User: The target is proteasome assembly chaperone 3 from Candidatus Lokiarchaeota archaeon: MKAIIERSKQLDKIKIHISIFTLHKSYLVLISDQETMGIGNVTLGIPPSIEGMKVSAATHQLFGVQQKILSNIIVEKISSFFNAPVLLLLFLKSISDDQEISKPLILFLNEILIDIPKNGNI

The starting nanobody, numbered sequentially, is: QVQLQESGGGLVAAGGSLRLSCAASGNIDSNWIFGWYRQAPGKERELVASIFSGIIIDYADSVKGRFTISRDNAKNTVYLAMASLKPEDTAVYYCAAVNLLKTNLDWDYPEAYDYWGQGTQVTVSS

Structure prediction before any mutation:
């Protein structure tokens, strides 16, 4: 398992850690507001796949009861960006209001994705 | 192709209320961000409020507590409920939209939005 990104950013009162690992033709993404990573919310994102047919991207909540909407947003964006399956673990424990951190987190993710060379890392 | 059509603007006395509507047509889903912007004469367009997925809602400091953005997914319509209106709120109000999967820009800024309505005038008299 090989890390392609390991970044942290202070977002107001909370430090967010994002790590992206390559798997076979797929990605593992870990996001946490804690220094240690936990399971949290587990979501699978599936891009449109081609076996002679086009399929809409899909998200599947696999585990967790909190942050479901935010997890879906993040995994669908990353899966669309890589055009590959993405397994997301979103472990947020300090946040009592999803709205307050959600946009800064997505913007931090956007910064990270801009820095990834799509043609060089496929 | 997405099209946006605003309605609900008009003349209102200071302290009054208005509700703006933005009807969106085209292939819209939960990945779409909507924003309300306004432009007063001689000024730049500025964010009033934005809404994404019902959980990411932003307001300009000048309208917090007075304006409420909401979205009706069944009707593909975004609303801006404006209360306690002030003369400073006088502007043309624009609805804007962009697909989150197609932008990496900060949607507080108008450059992030690909689709815009024609605008609706709101005039607040003293």
């Amino acid at each position: 398992m090989k890390a392609i990104i390991e970044r942290s950013k202070q977002l107001d009162k909370i430090k967010i850690h994002i790590s992206i690992f390559t798997l076979h033709k797929s990605y593992l993404v870990l996001i946490s507001d804690q220094e240690t990573m936990g399971i949290g919310n587990v979501t699978l994102g599936i891009p449109p796949s081609i076996e002679g047919m086009k399929v809409s991207a899909a998200t599947h909540q696999l585990f967790g009861v909190q942050q479901k909407i935010l997890s879906n947003i993040i995994v669908e964006k990353i899966s669309s960006f890589f055009n590959a399956p993405v397994l997301l673990l979103l472990f947020l424990k300090s946040i009592s209001d999803d709205q307050e951190i959600s946009k800064p987190l997505i913007l931090f993710l956007n910064e990270i994705l801009i820095d990834i060379p799509k043609n060089g890392n496929i | 192709q997405v099209q946006l059509q605003e309605s609900g603007g008009g003349l209102v006395a200071a302290g009054g209320s208005l509700r703006l509507s933005c009807a969106a047509s085209g292939n819209i889903d939960s990945n779409w961000i909507f924003g309300w912007y306004r432009q007063a004469p001689g000024k730049e367009r500025e964010l009033v409020a934005s809404i994404f997925s019902g959980i990411i809602i932003d307001y300009a400091d000048s309208v917090k507590g007075r304006f409420t953005i909401s979205r009706d997914n069944a009707k593909n319509t975004v609303y801006l409920a404006m209360a306690s209106l002030k003369p400073e709120d006088t502007a043309v109000y624009y609805c804007a939209a962009v697909n989150l999967l197609k932008t990496n820009l900060d949607w507080d800024y108008p450059e992030a939005y690909d689709y815009w309505g024609q605008g609706t005038q709101v005039t607040v008299s003293s």

Reply: All structures and effects on binding here are computed, not measured.

User: Binder F52 rests on target I73, and binder L105 grazes target L107 and N110. Assess whether F52S with L105F damages binding.

Reply: It does; predicted binding suffers greatly, and no reliable complex emerges. Serine may leave I73 uncovered, though L105F could also contribute.

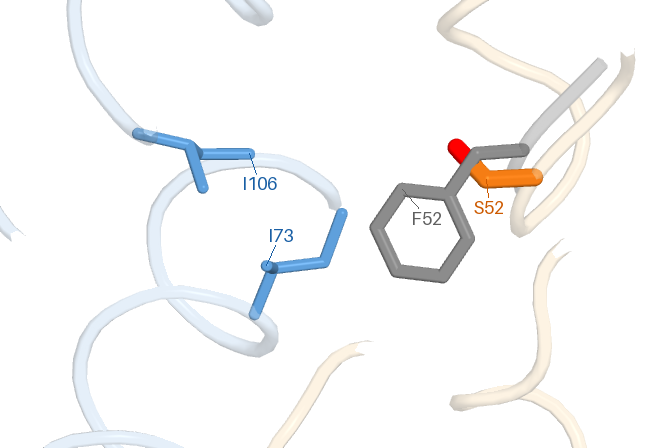
F52S near target I73 and I106, with the old side chain gray, the new orange and target residues blue. Here and below, any dashes link polar atoms that lie close in one sampled model; some don't hold up in repeat predictions, and the text doesn't count them.

User: Does F52D with L105E, at those same contacts, weaken the interaction?

Reply: Yes, the modelled interaction weakens sharply, with no dependable pose. Both mutations put charge beside hydrophobic target residues, which is probably costly.

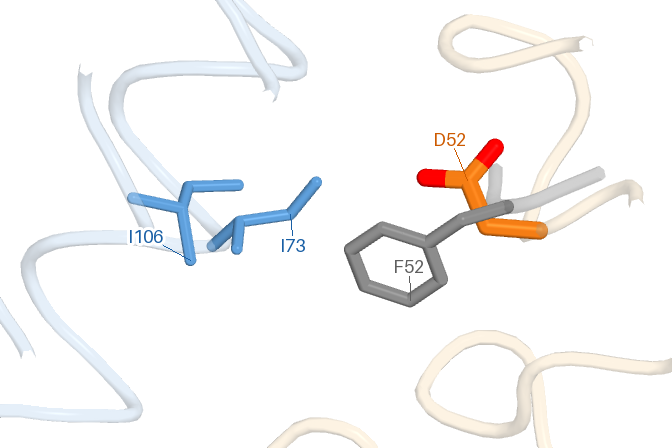
F52D near target I73 and I106.

User: Binder W107 lies against target K103, I106 and L107. Would W107G be considered affinity-maturing?

Reply: No, it severely erodes predicted affinity, leaving no convincing pose. Glycine has no side chain, so it likely forfeits the ring's broad hydrophobic contact.

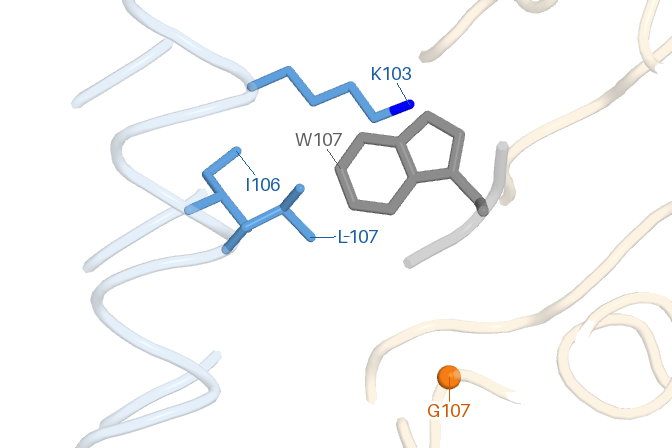
W107G overlaid on the parent's pose, with target K103, I106 and L107.

User: Binder N31 hydrogen-bonds to target E76, and binder T103's backbone to target K77. Is the candidate with N31H, T103L and another tryptophan replacement, W107E, a stronger binder?

Reply: No, it's predicted to be far weaker and cannot be placed reliably. Losing tryptophan could suffice, so the other mutations are hard to judge.

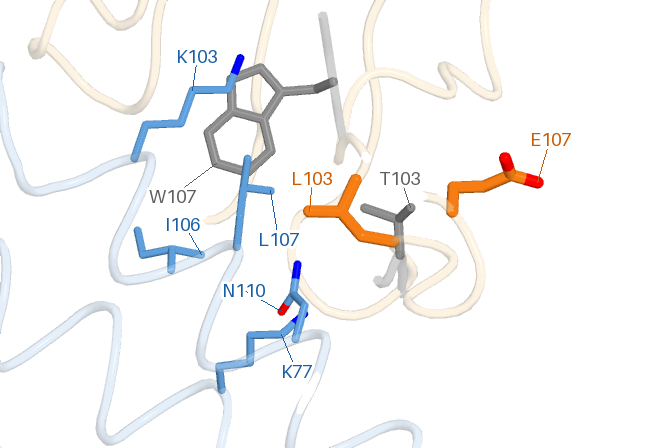
W107E and T103L overlaid on the parent's pose, near target K77, K103, I106 and L107.

User: Binder N104 hydrogen-bonds to target K77 and touches N110 and I114. Assess whether N104L damages binding.

Reply: It doesn't; predicted binding improves. Leucine keeps target N110 and I114 and adds L113. Covering this largely hydrophobic helical patch apparently outweighs losing both the hydrogen bond and binder L100's packing against K77. This candidate becomes the parent sequence.

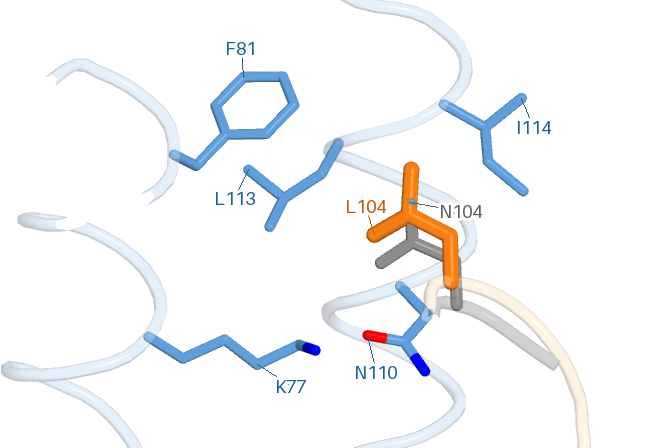
N104L among target K77, F81, N110, L113 and I114.

User: Binder I55 touches target I69, binder I56 meets target S102 and K103, and binder L101 meets target E76 and K77. Does combining I55V, I56L and L101P weaken the interaction?

Reply: Yes, it weakens the predicted interaction. V55 meets target Q99 instead, L56 only brushes Q99 and K103, and P101 touches E76 with a backbone hydrogen bond to K77. Poorer CDR2 packing may contribute, but no mutation is isolated.

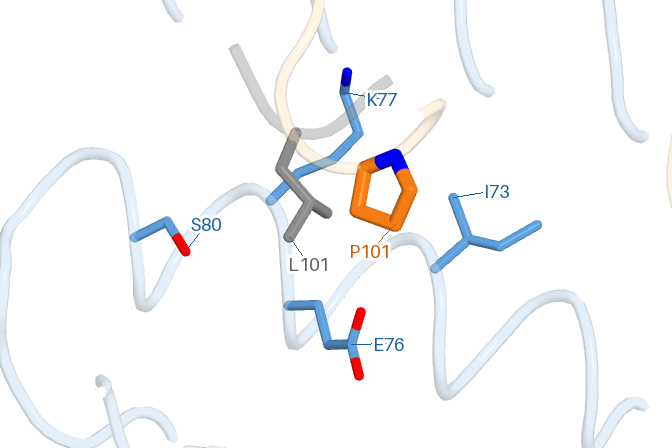
L101P near target E76, K77 and S80.

User: Binder L101 contacts target E76 and K77, while binder L104 covers target N110, L113 and I114. Would L101P with L104I mature affinity?

Reply: No, computed affinity falls steeply, without a trustworthy pose. Proline restricts the backbone and isoleucine branches close to it, so either might distort CDR3.

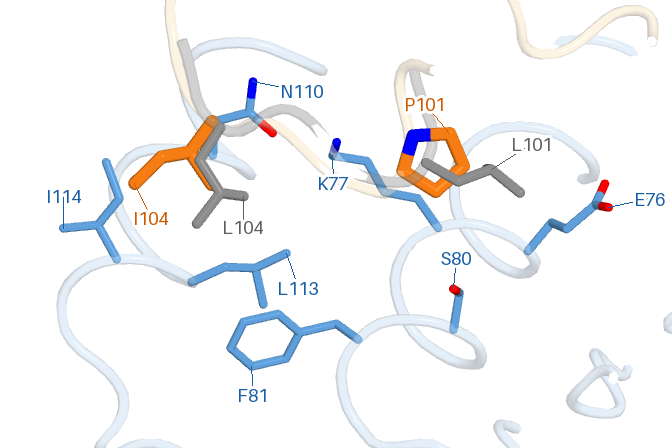
L104I and L101P overlaid on the parent's pose, near target E76, K77, L113 and I114.

User: Binder F52 meets target I73, and binder I56 meets target S102 and K103. Binder L100 touches target I106, its backbone bonding to K77. Is the F52R, I56F, L100W candidate stronger?

Reply: No, it's expected to bind far more weakly, and its placement is uncertain. Charge beside I73 or crowding by the larger rings could be responsible.

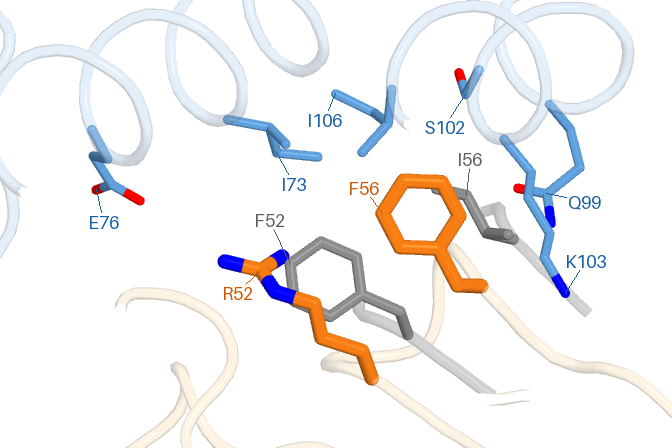
I56F and F52R near target I73, S102, K103 and I106.

User: Binder I56, L101 and L104 pack around target K103, K77 and L113, respectively. Assess whether I56P, L101W and L104K together damage binding.

Reply: They do; predicted binding suffers badly, with no credible complex. Lysine seems ill-suited to the hydrophobic patch, although the proline and tryptophan may also interfere.

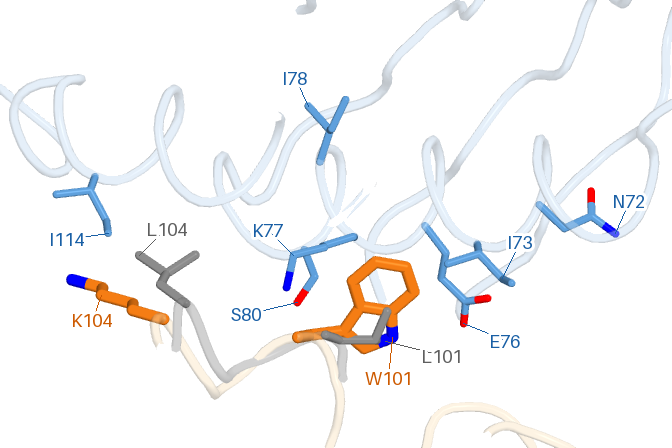
L101W and L104K overlaid on the parent's pose, near target E76, K77, S80 and I114.

User: Binder L101 rests on target E76 and K77, and binder D106 on target L107. Does L101N with D106Y weaken the interaction?

Reply: Yes, the modelled interaction weakens. N101 hydrogen-bonds to E76 and K77's backbone and touches target S80, while Y106 retains L107. Binder N31 and L100 also gain contacts, so the contacts don't explain the decline.

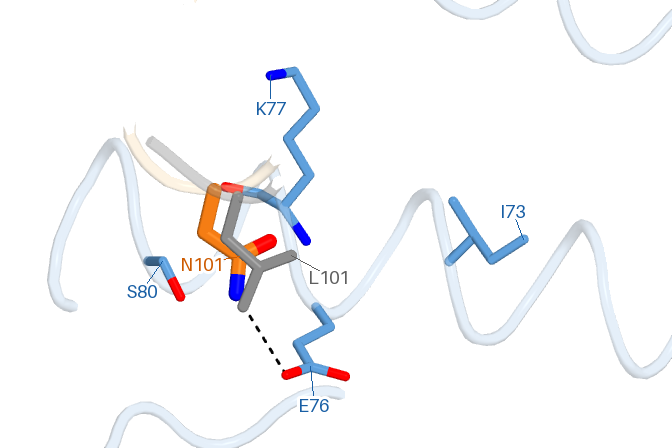
L101N near target E76, K77 and S80.

User: Binder G54 has no stable target contact. Would G54Y be affinity-maturing?

Reply: No, predicted affinity stays about flat. Tyrosine only skims target Q99, probably burying too little surface to matter. The parent sequence keeps glycine.

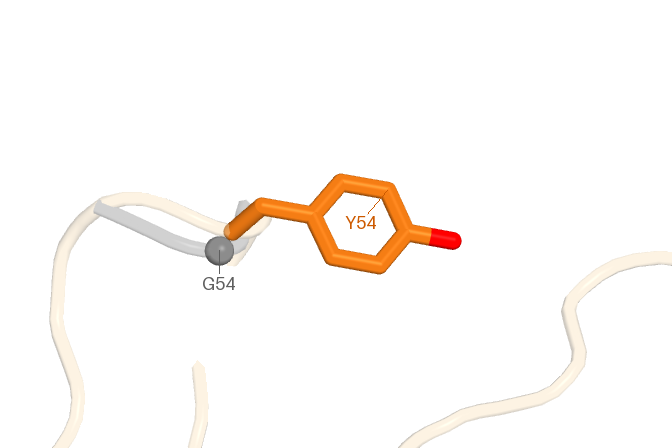
G54Y, with no target residue close enough to draw.

User: Binder F52 contacts target I73, and binder L100 contacts target I106 and K77. Is the F52Y, L100I candidate stronger?

Reply: No, it's predicted to be weaker. The contacts persist and offer no explanation, though the added hydroxyl or altered branching might fit less well.

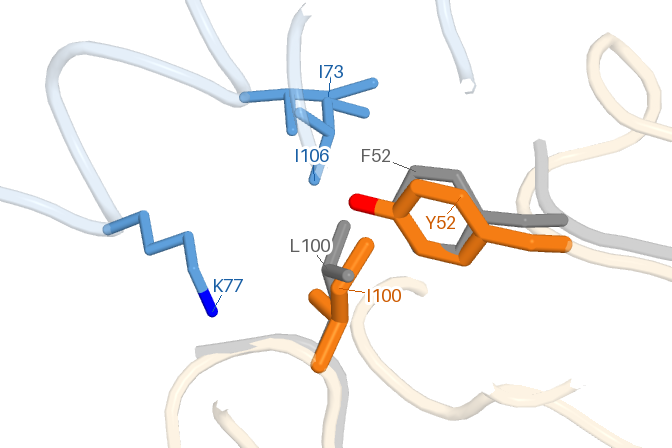
L100I and F52Y near target I73, K77 and I106.

User: Binder I55 leans on target I69. Assess whether I55G damages binding.

Reply: It does; computed binding suffers. Glycine makes no lasting contact, suggesting that hydrophobic reach to I69 matters.

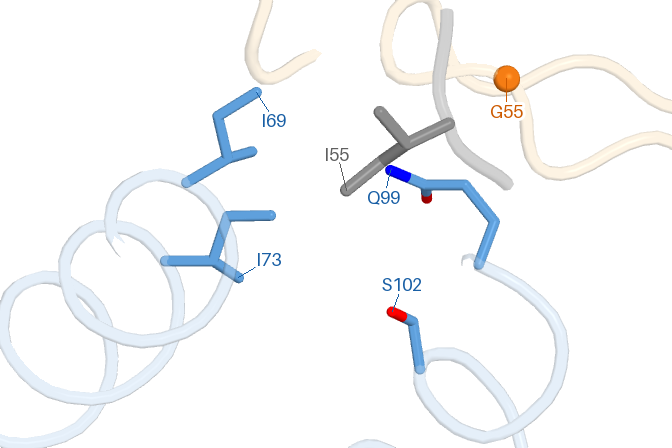
I55G near target I69, I73, Q99 and S102.

User: Binder D58 forms a salt bridge with target K103, and binder D106 touches target L107. Does D58G with D106G weaken the interaction?

Reply: Yes, it greatly weakens the predicted interaction, and no pose is reliable. Losing the salt bridge is a plausible cause, as is extra flexibility from the glycines.

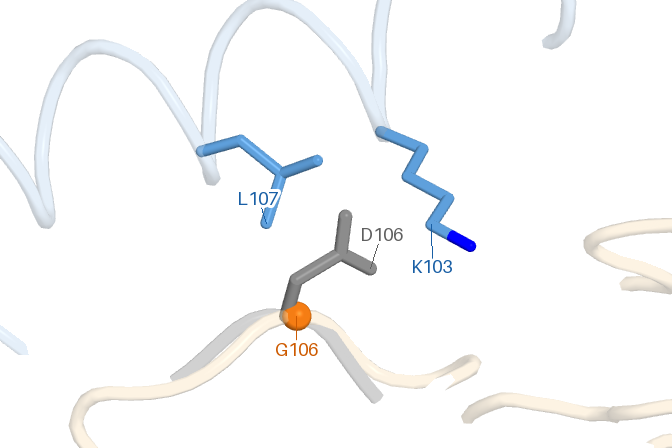
D106G overlaid on the parent's pose, with target K103 and L107.

User: Binder S30 has no steady contact, binder L100 meets target I106 and K77, and binder D106 meets target L107. Would S30N, L100N and D106N together mature affinity?

Reply: Yes, they mature predicted affinity. N100 keeps its backbone bond to K77 and adds another hydrogen bond and packing there. N106 retains L107, and N30 stays unengaged. The closer hold on K77 may explain the gain, but the effects aren't separated. All three enter the parent sequence.

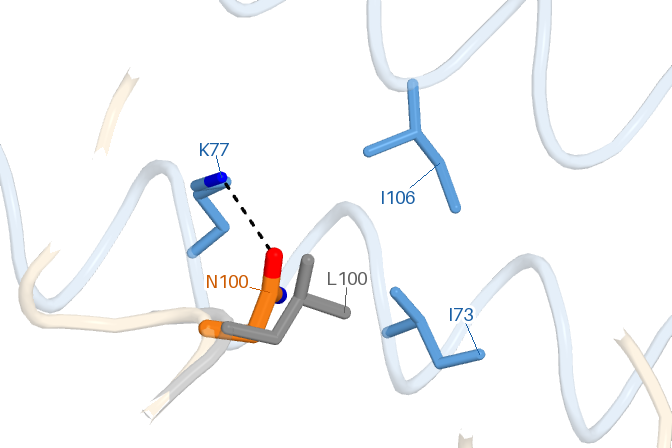
L100N near target I73, K77 and I106.

User: Binder F52 sits against target I73, while binder Y109 has no consistent partner. Is the F52L, Y109E candidate stronger?

Reply: Yes, it's predicted to be stronger. L52 keeps I73, E109 remains unengaged, and binder N31 gains packing against I73 and a hydrogen bond to target E76. Smaller but still hydrophobic, leucine may let CDR1 settle closer, though Y109E could contribute. Both join the parent sequence.

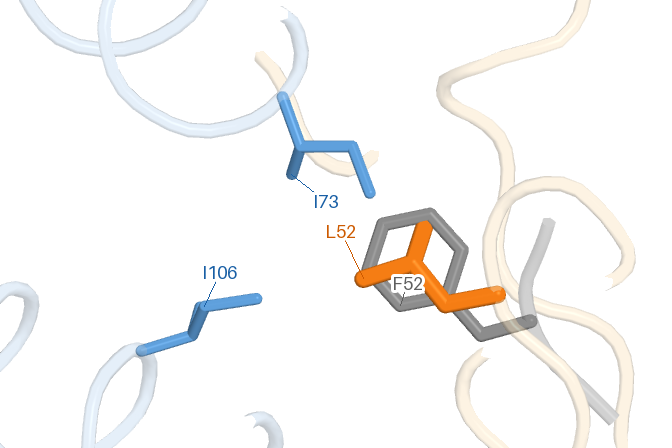
F52L near target I73 and I106.

User: Binder N31 touches target I73 and hydrogen-bonds to its backbone and E76. Binder W107 covers target K103, I106 and L107. Assess whether N31R with W107F damages binding.

Reply: It does; modelled binding suffers. R31 forms a salt bridge with E76 but loses I73, while F107 keeps the same partners. Binder S50 and L105 gain hydrogen bonds to target K103 and N110, respectively. The lost I73 contacts or the smaller ring may outweigh these gains.

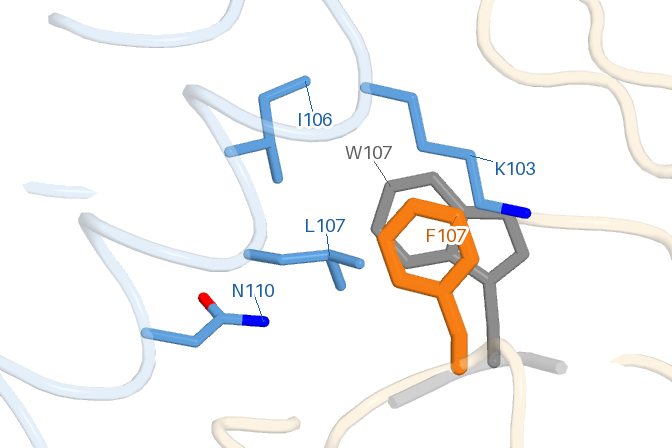
W107F near target K103, I106, L107 and N110.

User: Binder T103's backbone hydrogen-bonds to target K77. Does T103I weaken the interaction?

Reply: Yes, the predicted interaction weakens. The backbone bond survives, so contacts don't account for it; threonine may help shape the loop.

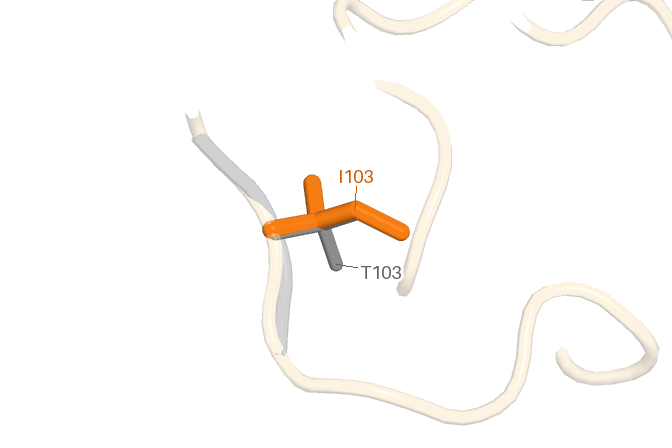
T103I, with no target residue close enough to draw.

User: Which design is best overall?

Reply: The candidate carrying S30N, F52L, L100N, N104L, D106N and Y109E, predicted to bind far better than the start: QVQLQESGGGLVAAGGSLRLSCAASGNIDNNWIFGWYRQAPGKERELVASILSGIIIDYADSVKGRFTISRDNAKNTVYLAMASLKPEDTAVYYCAAVNNLKTLLNWDEPEAYDYWGQGTQVTVSS

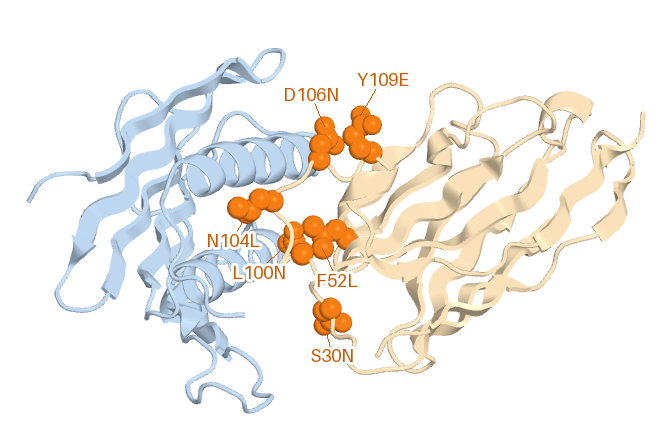
The final complex, with the target pale blue, the binder pale orange and mutated side chains as orange spheres.

User: What does this target want from a binder?

Reply: The predictions favor hydrophobic cover for its helices. Single mutations support binder W107 over target K103, I106 and L107, binder L104 against target L113 and I114, and binder I55 on target I69. Combined mutations suggest leucine at binder position 52, on target I73, and at 101, beside target E76 and K77.

Around that packing, they favor polar partners for the target's charges: binder N31 for E76, binder N100 and the T103 backbone for K77, and binder D58 and D108 for K103, although D108 is never varied.

They disfavor glycine at binder positions 55 and 107 and isoleucine at 103. With less certainty, because the mutations come in groups, they argue against polar or charged residues at 52, lysine at 104, proline at 101 and removing the acid at 58.